# Substitutions in a nanobody designed against muconolactone D-isomerase

The target is muconolactone D-isomerase from an unclassified Rhodanobacter, and the sequence used here may be one domain of the protein. The site considered is a surface formed by two helices, a short stretch of strand and the adjoining loops. The binder is a nanobody (VHH) of 116 residues.

Target sequence: MNFLLNIIVRMQDVDASTKCALMKQEHIAAREHIANGQLRHIWRTPAQSGNWSIWDVDSTTELHEIVSGLPLYPWMTVTVHPLAAHPLMPHVKEAGLSGSDT

Starting nanobody: QVQLVESGGGLVQPRGSLRLSCAASGFTLSDYEMSWYRQAPGKEREMVSTIRSSGRTTNYSDSVKGRFTISRDNAKNTVYLHMNSLKPEDTAVYYCNAPFIKSIPWGQGTQVTVSS

Structure prediction before any mutation:
């Protein structure tokens, strides 16, 4: 299932050393989701603290648990847009290890 | 109560086979991607294989490819790991979990021992 997320991050009341540590943990988590094929795309929002991203996960429950478990979640405002397949863009097969599964 | 219970481990001879089971309770397994992990003594826990709720396999570690098969039965709230051609280096405690899901605690695991 595909979801478009907008994330805004507001950490004004967090000291610099804590913010640096949390950003490192957030990047580690994001790299793992990229490697697992869940975080498909991520872009910075220009001139803003935050991003736009596309997630491929198995349910709205799984999406909630993943996002609410991110290191920066307490400082995030998250907007979720569920996406359906479009006839002009046919389904993309899973990349990596699973090309023969049905 | 949210719980994962691994079973089916034991002592086997080299080139033997085992089937591990992972029973989920207190949550709906079909909502999640599920993984098997293993931890050998003195080593970090490593991912072995991952399966989507659809039954599509997303990953096998290079060390187990062609020997291990992950599967799931969502109606039984259960994930399986079928292990063939077992080697002494497969000796570890095996765990299942939903990757990146903090609300699902680790189980006790199941010990697999392959005699040398």
């Amino acid at each position: 299932m595909n979801f478009l997320l907008n994330i805004i991050v507001r950490m004004q009341d967090v000291d610099a050393s804590t913010k640096c540590a949390l950003m490192k943990q957030e990047h580690i988590a994001a790299r793992e989701h990229i490697a697992n094929g869940q975080l498909r795309h991520i872009w910075r929002t220009p001139a803003q603290s935050g991003n736009w991203s596309i997630w491929d996960v198995d349910s709205t429950t799984e999406l909630h648990e993943i996002v609410s478990g991110l290191p920066l979640y307490p400082w995030m405002t998250v907007t979720v847009h569920p996406l359906a397949a479009h006839p002009l863009m046919p389904h993309v097969k899973e990349a990596g290890l699973s090309g023969s599964d049905t | 109560q949210v719980q994962l219970v691994e079973s089916g481990g034991g002592l086997v001879q080299p080139r033997g086979s085992l089937r591990l089971s992972c029973a989920a309770s207190g949550f709906t397994l079909s909502d999640y991607e599920m993984s098997w992990y293993r931890q050998a003594p003195g080593k970090e826990r490593e991912m072995v294989s991952t399966i989507r709720s659809s039954g599509r396999t997303t990953n096998y570690s290079d060390s187990v490819k062609g020997r291990f098969t992950i599967s799931r039965d969502n109606a039984k709230n259960t994930v399986y790991l079928h292990m063939n051609s077992l080697k002494p280096e497969d000796t570890a405690v095996y765990y299942c979990n939903a990757p990146f899901i903090k609300s699902i605690p680790w189980g006790q695991g199941t010990q697999v021992t392959v005699s040398s």

All structures and changes in binding described here are computed predictions, not measurements. Residues are numbered sequentially along each chain, not by an antibody scheme. Each candidate is made from, and compared with, the best design so far, called the parent.

1. The pair R52Y and R56D is predicted to be unfavorable for binding. It replaces two positive side chains in CDR2 with an aromatic ring and an acid. Neither the starting design nor this candidate can be placed reliably on the target, so no contact explains the loss, and the two effects cannot be separated. The starting design remains the parent.

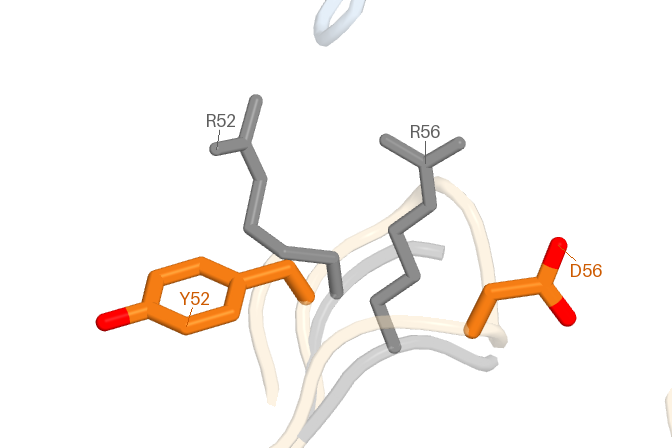
R52Y and R56D, with the parent laid onto the candidate's pose, old side chains in gray and new ones in orange; target residues, blue in close-ups, are too distant to be drawn here. The close-ups each come from a single predicted structure, whose polar contacts are dashed; only those that persist from model to model count as bonds in the text.

2. The computed effect of F100L on binding is negative. This CDR3 position stays hydrophobic but trades a flat ring for a smaller, branched side chain. The ring may matter, although the binding geometry is too uncertain to show how. The parent keeps Phe100.

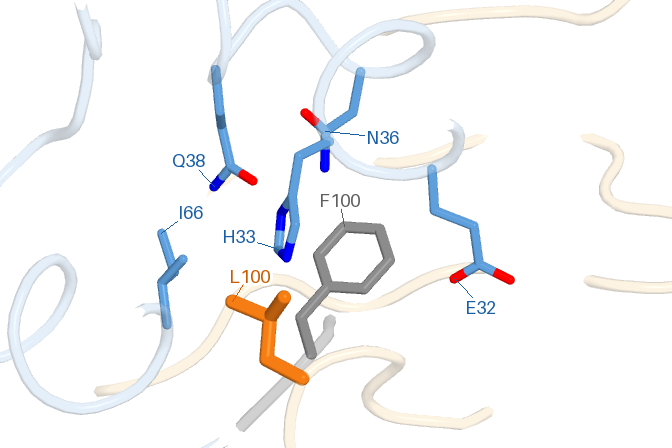
F100L, with target residues Glu32, His33, Asn36, Gln38 and Ile66.

3. With D31S and S53K, the predicted affinity of the binder for the target falls. CDR1 loses an acid and CDR2 gains a long basic side chain, making the binder more positive. There is still no dependable model of the complex from which to read a cause, and neither substitution is kept.

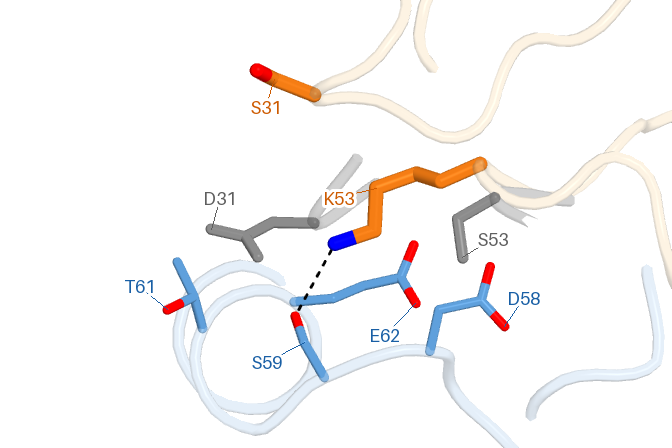
D31S and S53K, with target residues Asp58, Ser59, Thr61 and Glu62.

4. D31T together with T58V is modelled as unfavorable for binding. The first removes a charge from CDR1, and the second exchanges a hydroxyl in CDR2 for a methyl group. The binder's placement is unresolved both before and after, which leaves the result unexplained. The parent is unchanged.

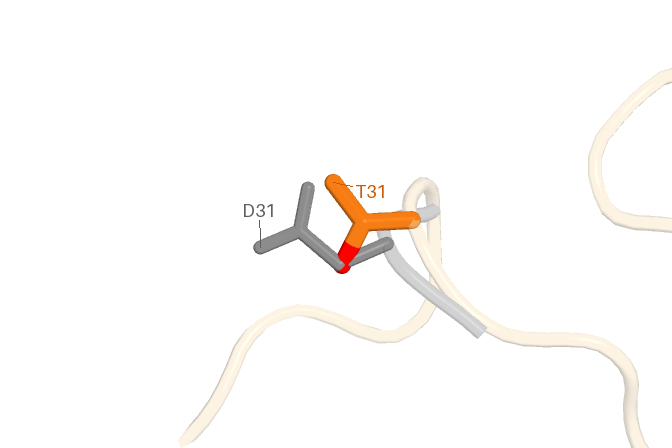
D31T, with the parent laid onto the candidate's pose and no target residue near enough to be drawn.

5. The predicted effect of E33S on binding is neutral. A small polar side chain replaces an acid in CDR1, and the binder still finds no well-defined position. Removing this negative charge appears to be of little help on its own, and the parent keeps Glu33.

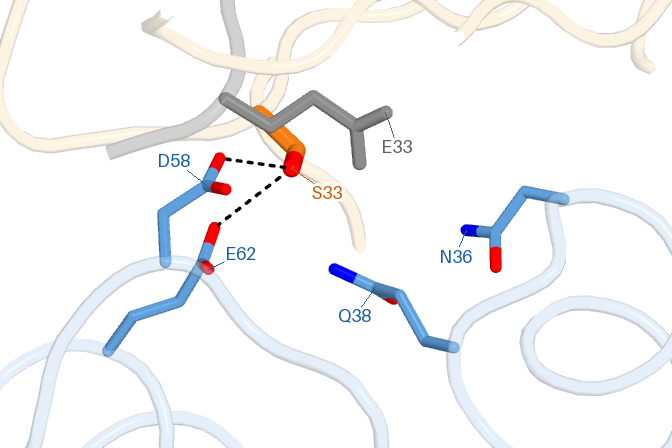
E33S, with target residues Asn36, Gln38, Asp58 and Glu62.

6. With D31S alone, the computed affinity falls. This isolates one substitution of candidate 3, whose loss therefore need not be due to its lysine. Taken with candidate 4, the result suggests a preference for aspartate at binder position 31, though there are no trustworthy contacts to say why. Asp31 stays in the parent.

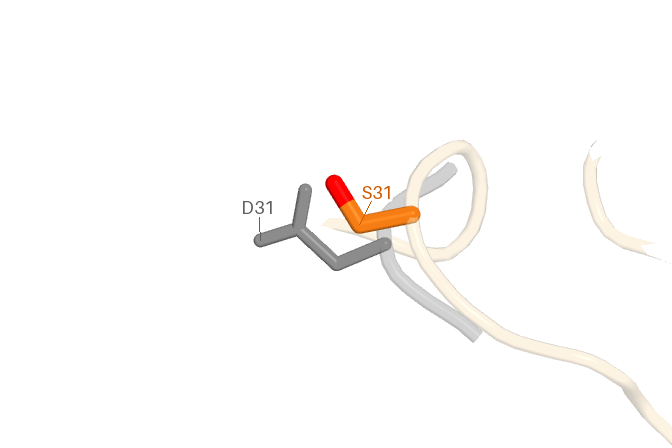
D31S, with the parent laid onto the candidate's pose and no target residue within drawing distance.

7. The combination of Y32K and T58R is expected to be unfavorable for binding. It removes an aromatic ring from CDR1 and adds a positive charge to both CDR1 and CDR2. The complex remains poorly defined, so the loss cannot be traced to a contact or to either substitution. Both are dropped.

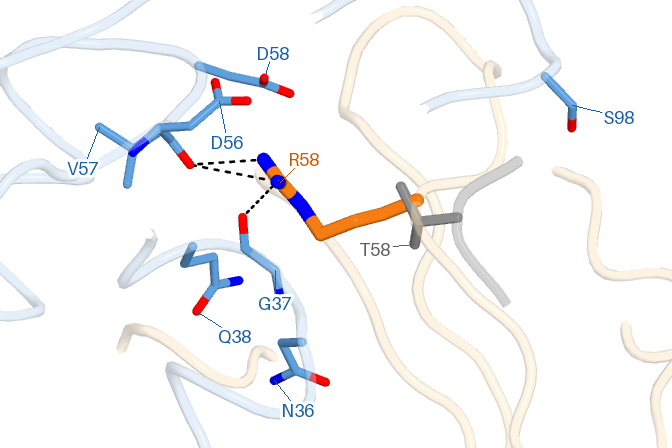
T58R, with target residues including Asn36, Gly37, Gln38, Asp56, Val57 and Asp58.

8. The predicted effect of E33R with T57V on binding is strongly positive. The binder now takes up a well-defined position. Its Arg33 forms a salt bridge with target Asp58, hydrogen bonds to the backbone of target Asn36 and Asp56, and lies against target Gln38, while its own backbone bonds to target Glu62. Arginine plausibly suits this acidic neighborhood better than glutamate, and reaches farther than the serine of candidate 5. Binder Val57 makes no persistent contact with the target, but it could influence the shape of CDR2, so the gain belongs to the pair. This candidate becomes the parent.

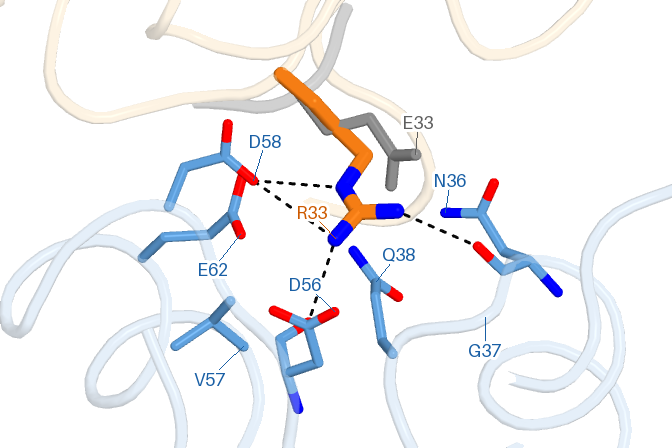
E33R, with target residues Asn36, Gly37, Gln38, Asp56, Val57, Asp58 and Glu62.

9. With S53T, the modelled affinity falls sharply. In the parent, Ser53 of CDR2 sits against target Asp58 and hydrogen bonds to it through both backbone and side chain. Threonine retains the hydroxyl, yet the candidate can no longer be placed with confidence. A likely reading is that this close fit leaves no room for a larger side chain, even by one methyl group. The parent keeps Ser53.

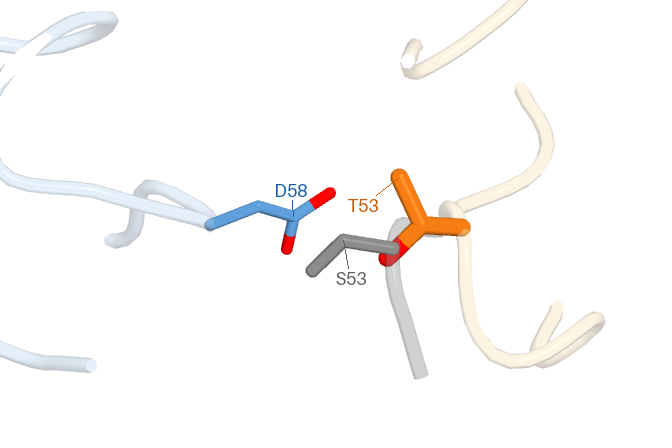
S53T, with target residue Asp58.

10. F100S is predicted to be highly unfavorable for binding. The parent's Phe100 rests on Glu32, His33 and Asn36, along one face of a target helix, and with serine the defined binding mode disappears. Serine presumably cannot cover the surface that a ring does, which also fits the earlier loss with leucine. The substitution is discarded.

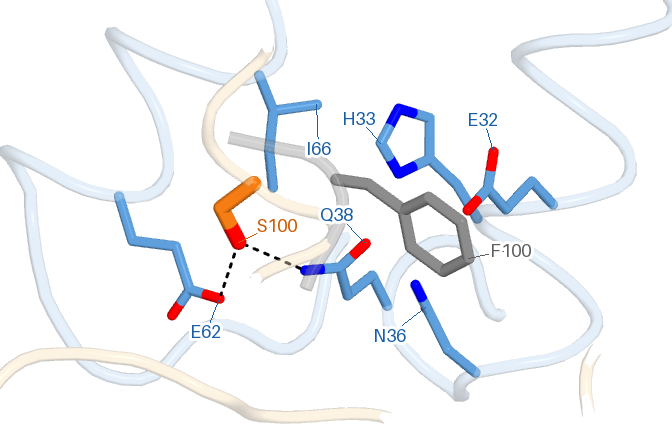
F100S, with target residues Glu32, His33, Asn36, Gln38, Glu62 and Ile66.

11. The computed effect of R56E with I101S on binding is strongly negative. The parent's Arg56 has no lasting contact with the target, whereas its Ile101, in CDR3, lies against target Glu65 and Ile66. The candidate has no reliable placement. Lost hydrophobic packing is one possible cause, and a charge reversal in a loop facing an acidic surface is another. They cannot be told apart here, and neither substitution is retained.

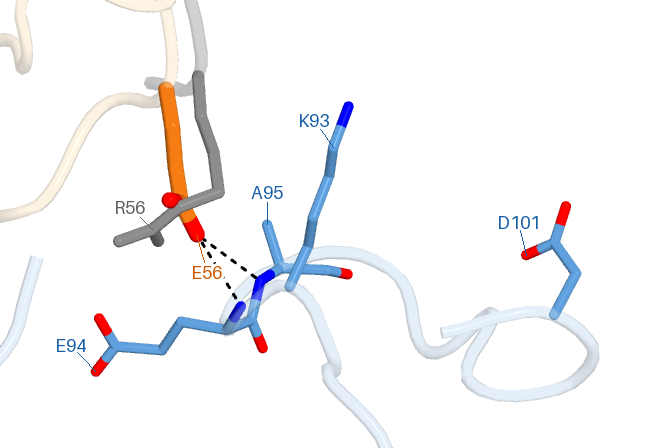
R56E, with target residues Lys93, Glu94, Ala95 and Asp101.

12. With F100Y, the predicted affinity stays about where it was. Tyrosine covers the same target residues as phenylalanine: Glu32, His33 and Asn36. Set beside the leucine and serine results, this suggests that the aromatic ring is the useful feature and that an added hydroxyl is merely tolerated. The parent keeps Phe100.

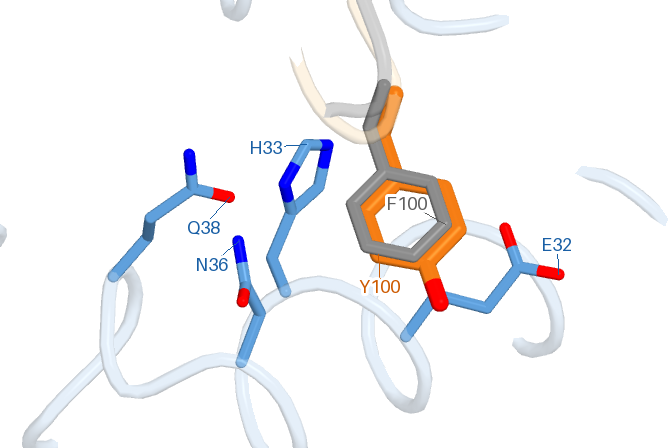
F100Y, with target residues Glu32, His33, Asn36 and Gln38.

13. Y32F is computed to be favorable for binding. The ring at this CDR1 position lies against target Glu62 and Glu65 both before and after, so the contacts alone do not explain the gain. One possibility is that the tyrosine hydroxyl loses some contact with water without gaining a hydrogen bond to the target, a cost that phenylalanine avoids. The candidate becomes the parent, carrying Phe32 along with Arg33 and Val57.

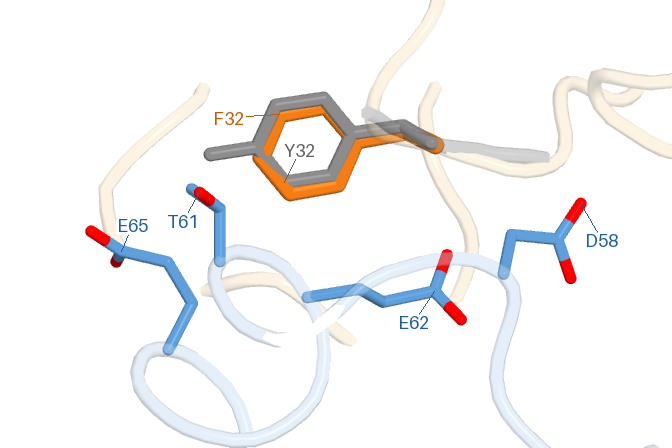
Y32F, with target residues Asp58, Thr61, Glu62 and Glu65.

14. The predicted effect of R33L on binding is positive. The binder gives up the salt bridges that Arg33 makes in this parent with target Asp58 and Glu62, and its hydrogen bonds to the backbone of target Asn36 and Asp56. Leu33 instead fits against target Asn36 and Gln38, with its backbone bonded to target Asp58 and Glu62. The surrounding interface also adjusts. Framework Tyr37 gains a hydrogen bond to target Glu32, binder Thr50 meets target Asn36, and binder Arg52 bonds to the backbone of target Asp56. In exchange, binder Ser53 loses its side-chain bond to target Asp58, and binder Phe100 leaves target His33 and Asn36. A positive charge at binder position 33 is thus dispensable. What arginine and leucine may share is nonpolar bulk without a negative charge, which neither serine nor glutamate offers. This candidate becomes the parent.

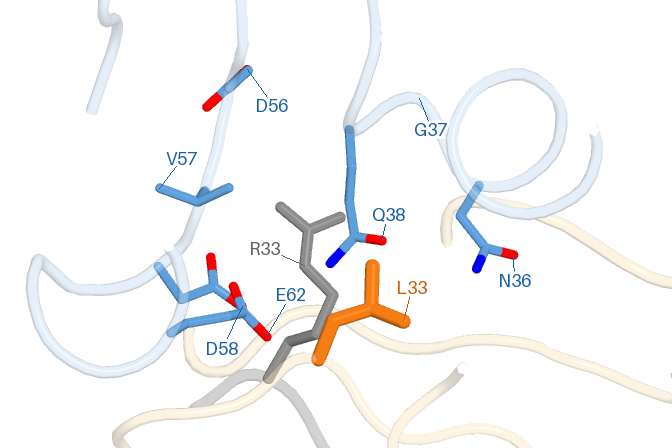
R33L, with target residues Asn36, Gly37, Gln38, Asp56, Val57, Asp58 and Glu62.

15. With L33N and S103H, the expected affinity falls steeply. In the parent, Leu33 contacts target Asn36 and Gln38, and Ser103 of CDR3 hydrogen bonds to target Glu65. The candidate has no settled position on the target. Asparagine is close to leucine in size but polar, and histidine may be too bulky to reproduce the serine's bond, so either or both could be responsible. The parent stands.

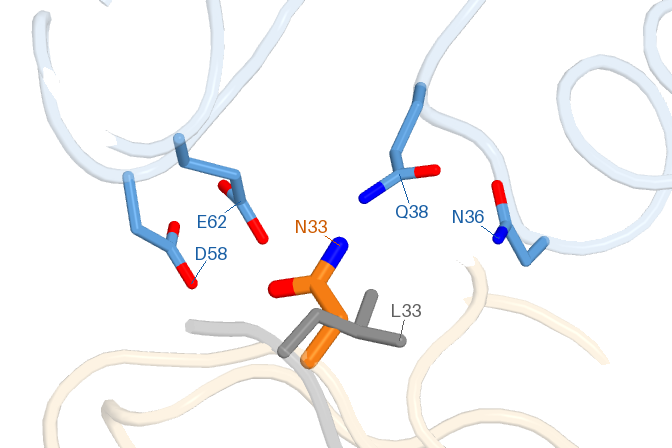
L33N, with target residues Asn36, Gln38, Asp58 and Glu62.

16. R52Y is predicted to be very unfavorable for binding. The parent's Arg52 lies against target Asp56 and Asp58, forms salt bridges with both, and hydrogen bonds to the backbone of the former. With tyrosine, no convincing complex is found, probably because a neutral, rigid ring cannot pair with these acids as a flexible, positive side chain does. Unlike candidate 1, this comparison isolates the substitution. The parent keeps Arg52.

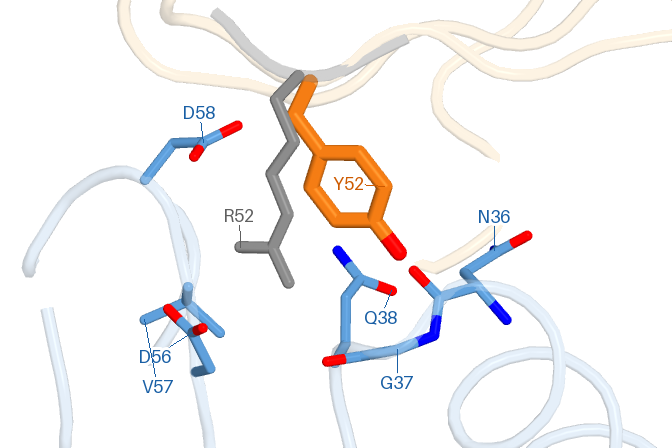
R52Y, with the candidate laid onto the parent's pose, beside target residues Asn36, Gly37, Gln38, Asp56, Val57 and Asp58.

The best design overall is candidate 14, which differs from the start by Y32F, E33L and T57V. It is predicted to bind far better than the starting nanobody, although confidence in its modelled interface is only moderate.

Final nanobody: QVQLVESGGGLVQPRGSLRLSCAASGFTLSDFLMSWYRQAPGKEREMVSTIRSSGRVTNYSDSVKGRFTISRDNAKNTVYLHMNSLKPEDTAVYYCNAPFIKSIPWGQGTQVTVSS

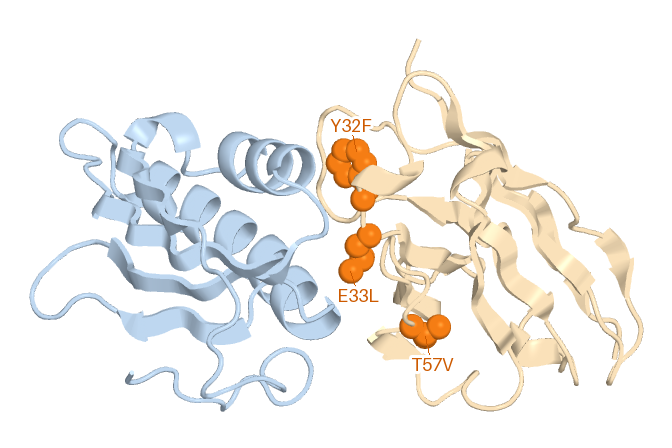
The whole final complex, with the target in pale blue, the binder in pale orange and the side chains that differ from the start as orange spheres.

Against this target, the predictions favor a precisely placed positive charge combined with nonpolar packing. In CDR2, they favor arginine at position 52 to pair with target Asp56 and Asp58, and a small serine at 53, whose backbone bonds to target Asp58. In CDR1, they favor phenylalanine at 32 against target Glu62 and Glu65, and leucine at 33 against target Asn36 and Gln38. Binder Asp31, whose backbone bonds to target Ser59, also appears worth keeping, although it is varied only in the starting design. In CDR3, they favor an aromatic ring at 100, which in the final model rests on target Ile28, Ala29 and Glu32.

The evidence is weaker for binder Ile101, against target Glu65 and Ile66, for binder Ser103, bonded to target Glu65, and for binder Val57, because each is changed only as part of a pair. The model also uses binder Tyr37 and Pro99 at target Glu32, binder Thr50 and Thr58 at target Asn36, and binder Lys102 at target Gly69, none of them tested singly.

The predictions argue against replacing the binder's Arg52 with a neutral ring, enlarging its Ser53, or removing the ring at its position 100. More tentatively, they disfavor small polar side chains at binder positions 33 and 101 and a bulky one at 103. Although the site is acidic, they do not reward positive charge everywhere: at binder position 33, a well-fitted leucine is favored over a salt-bridging arginine.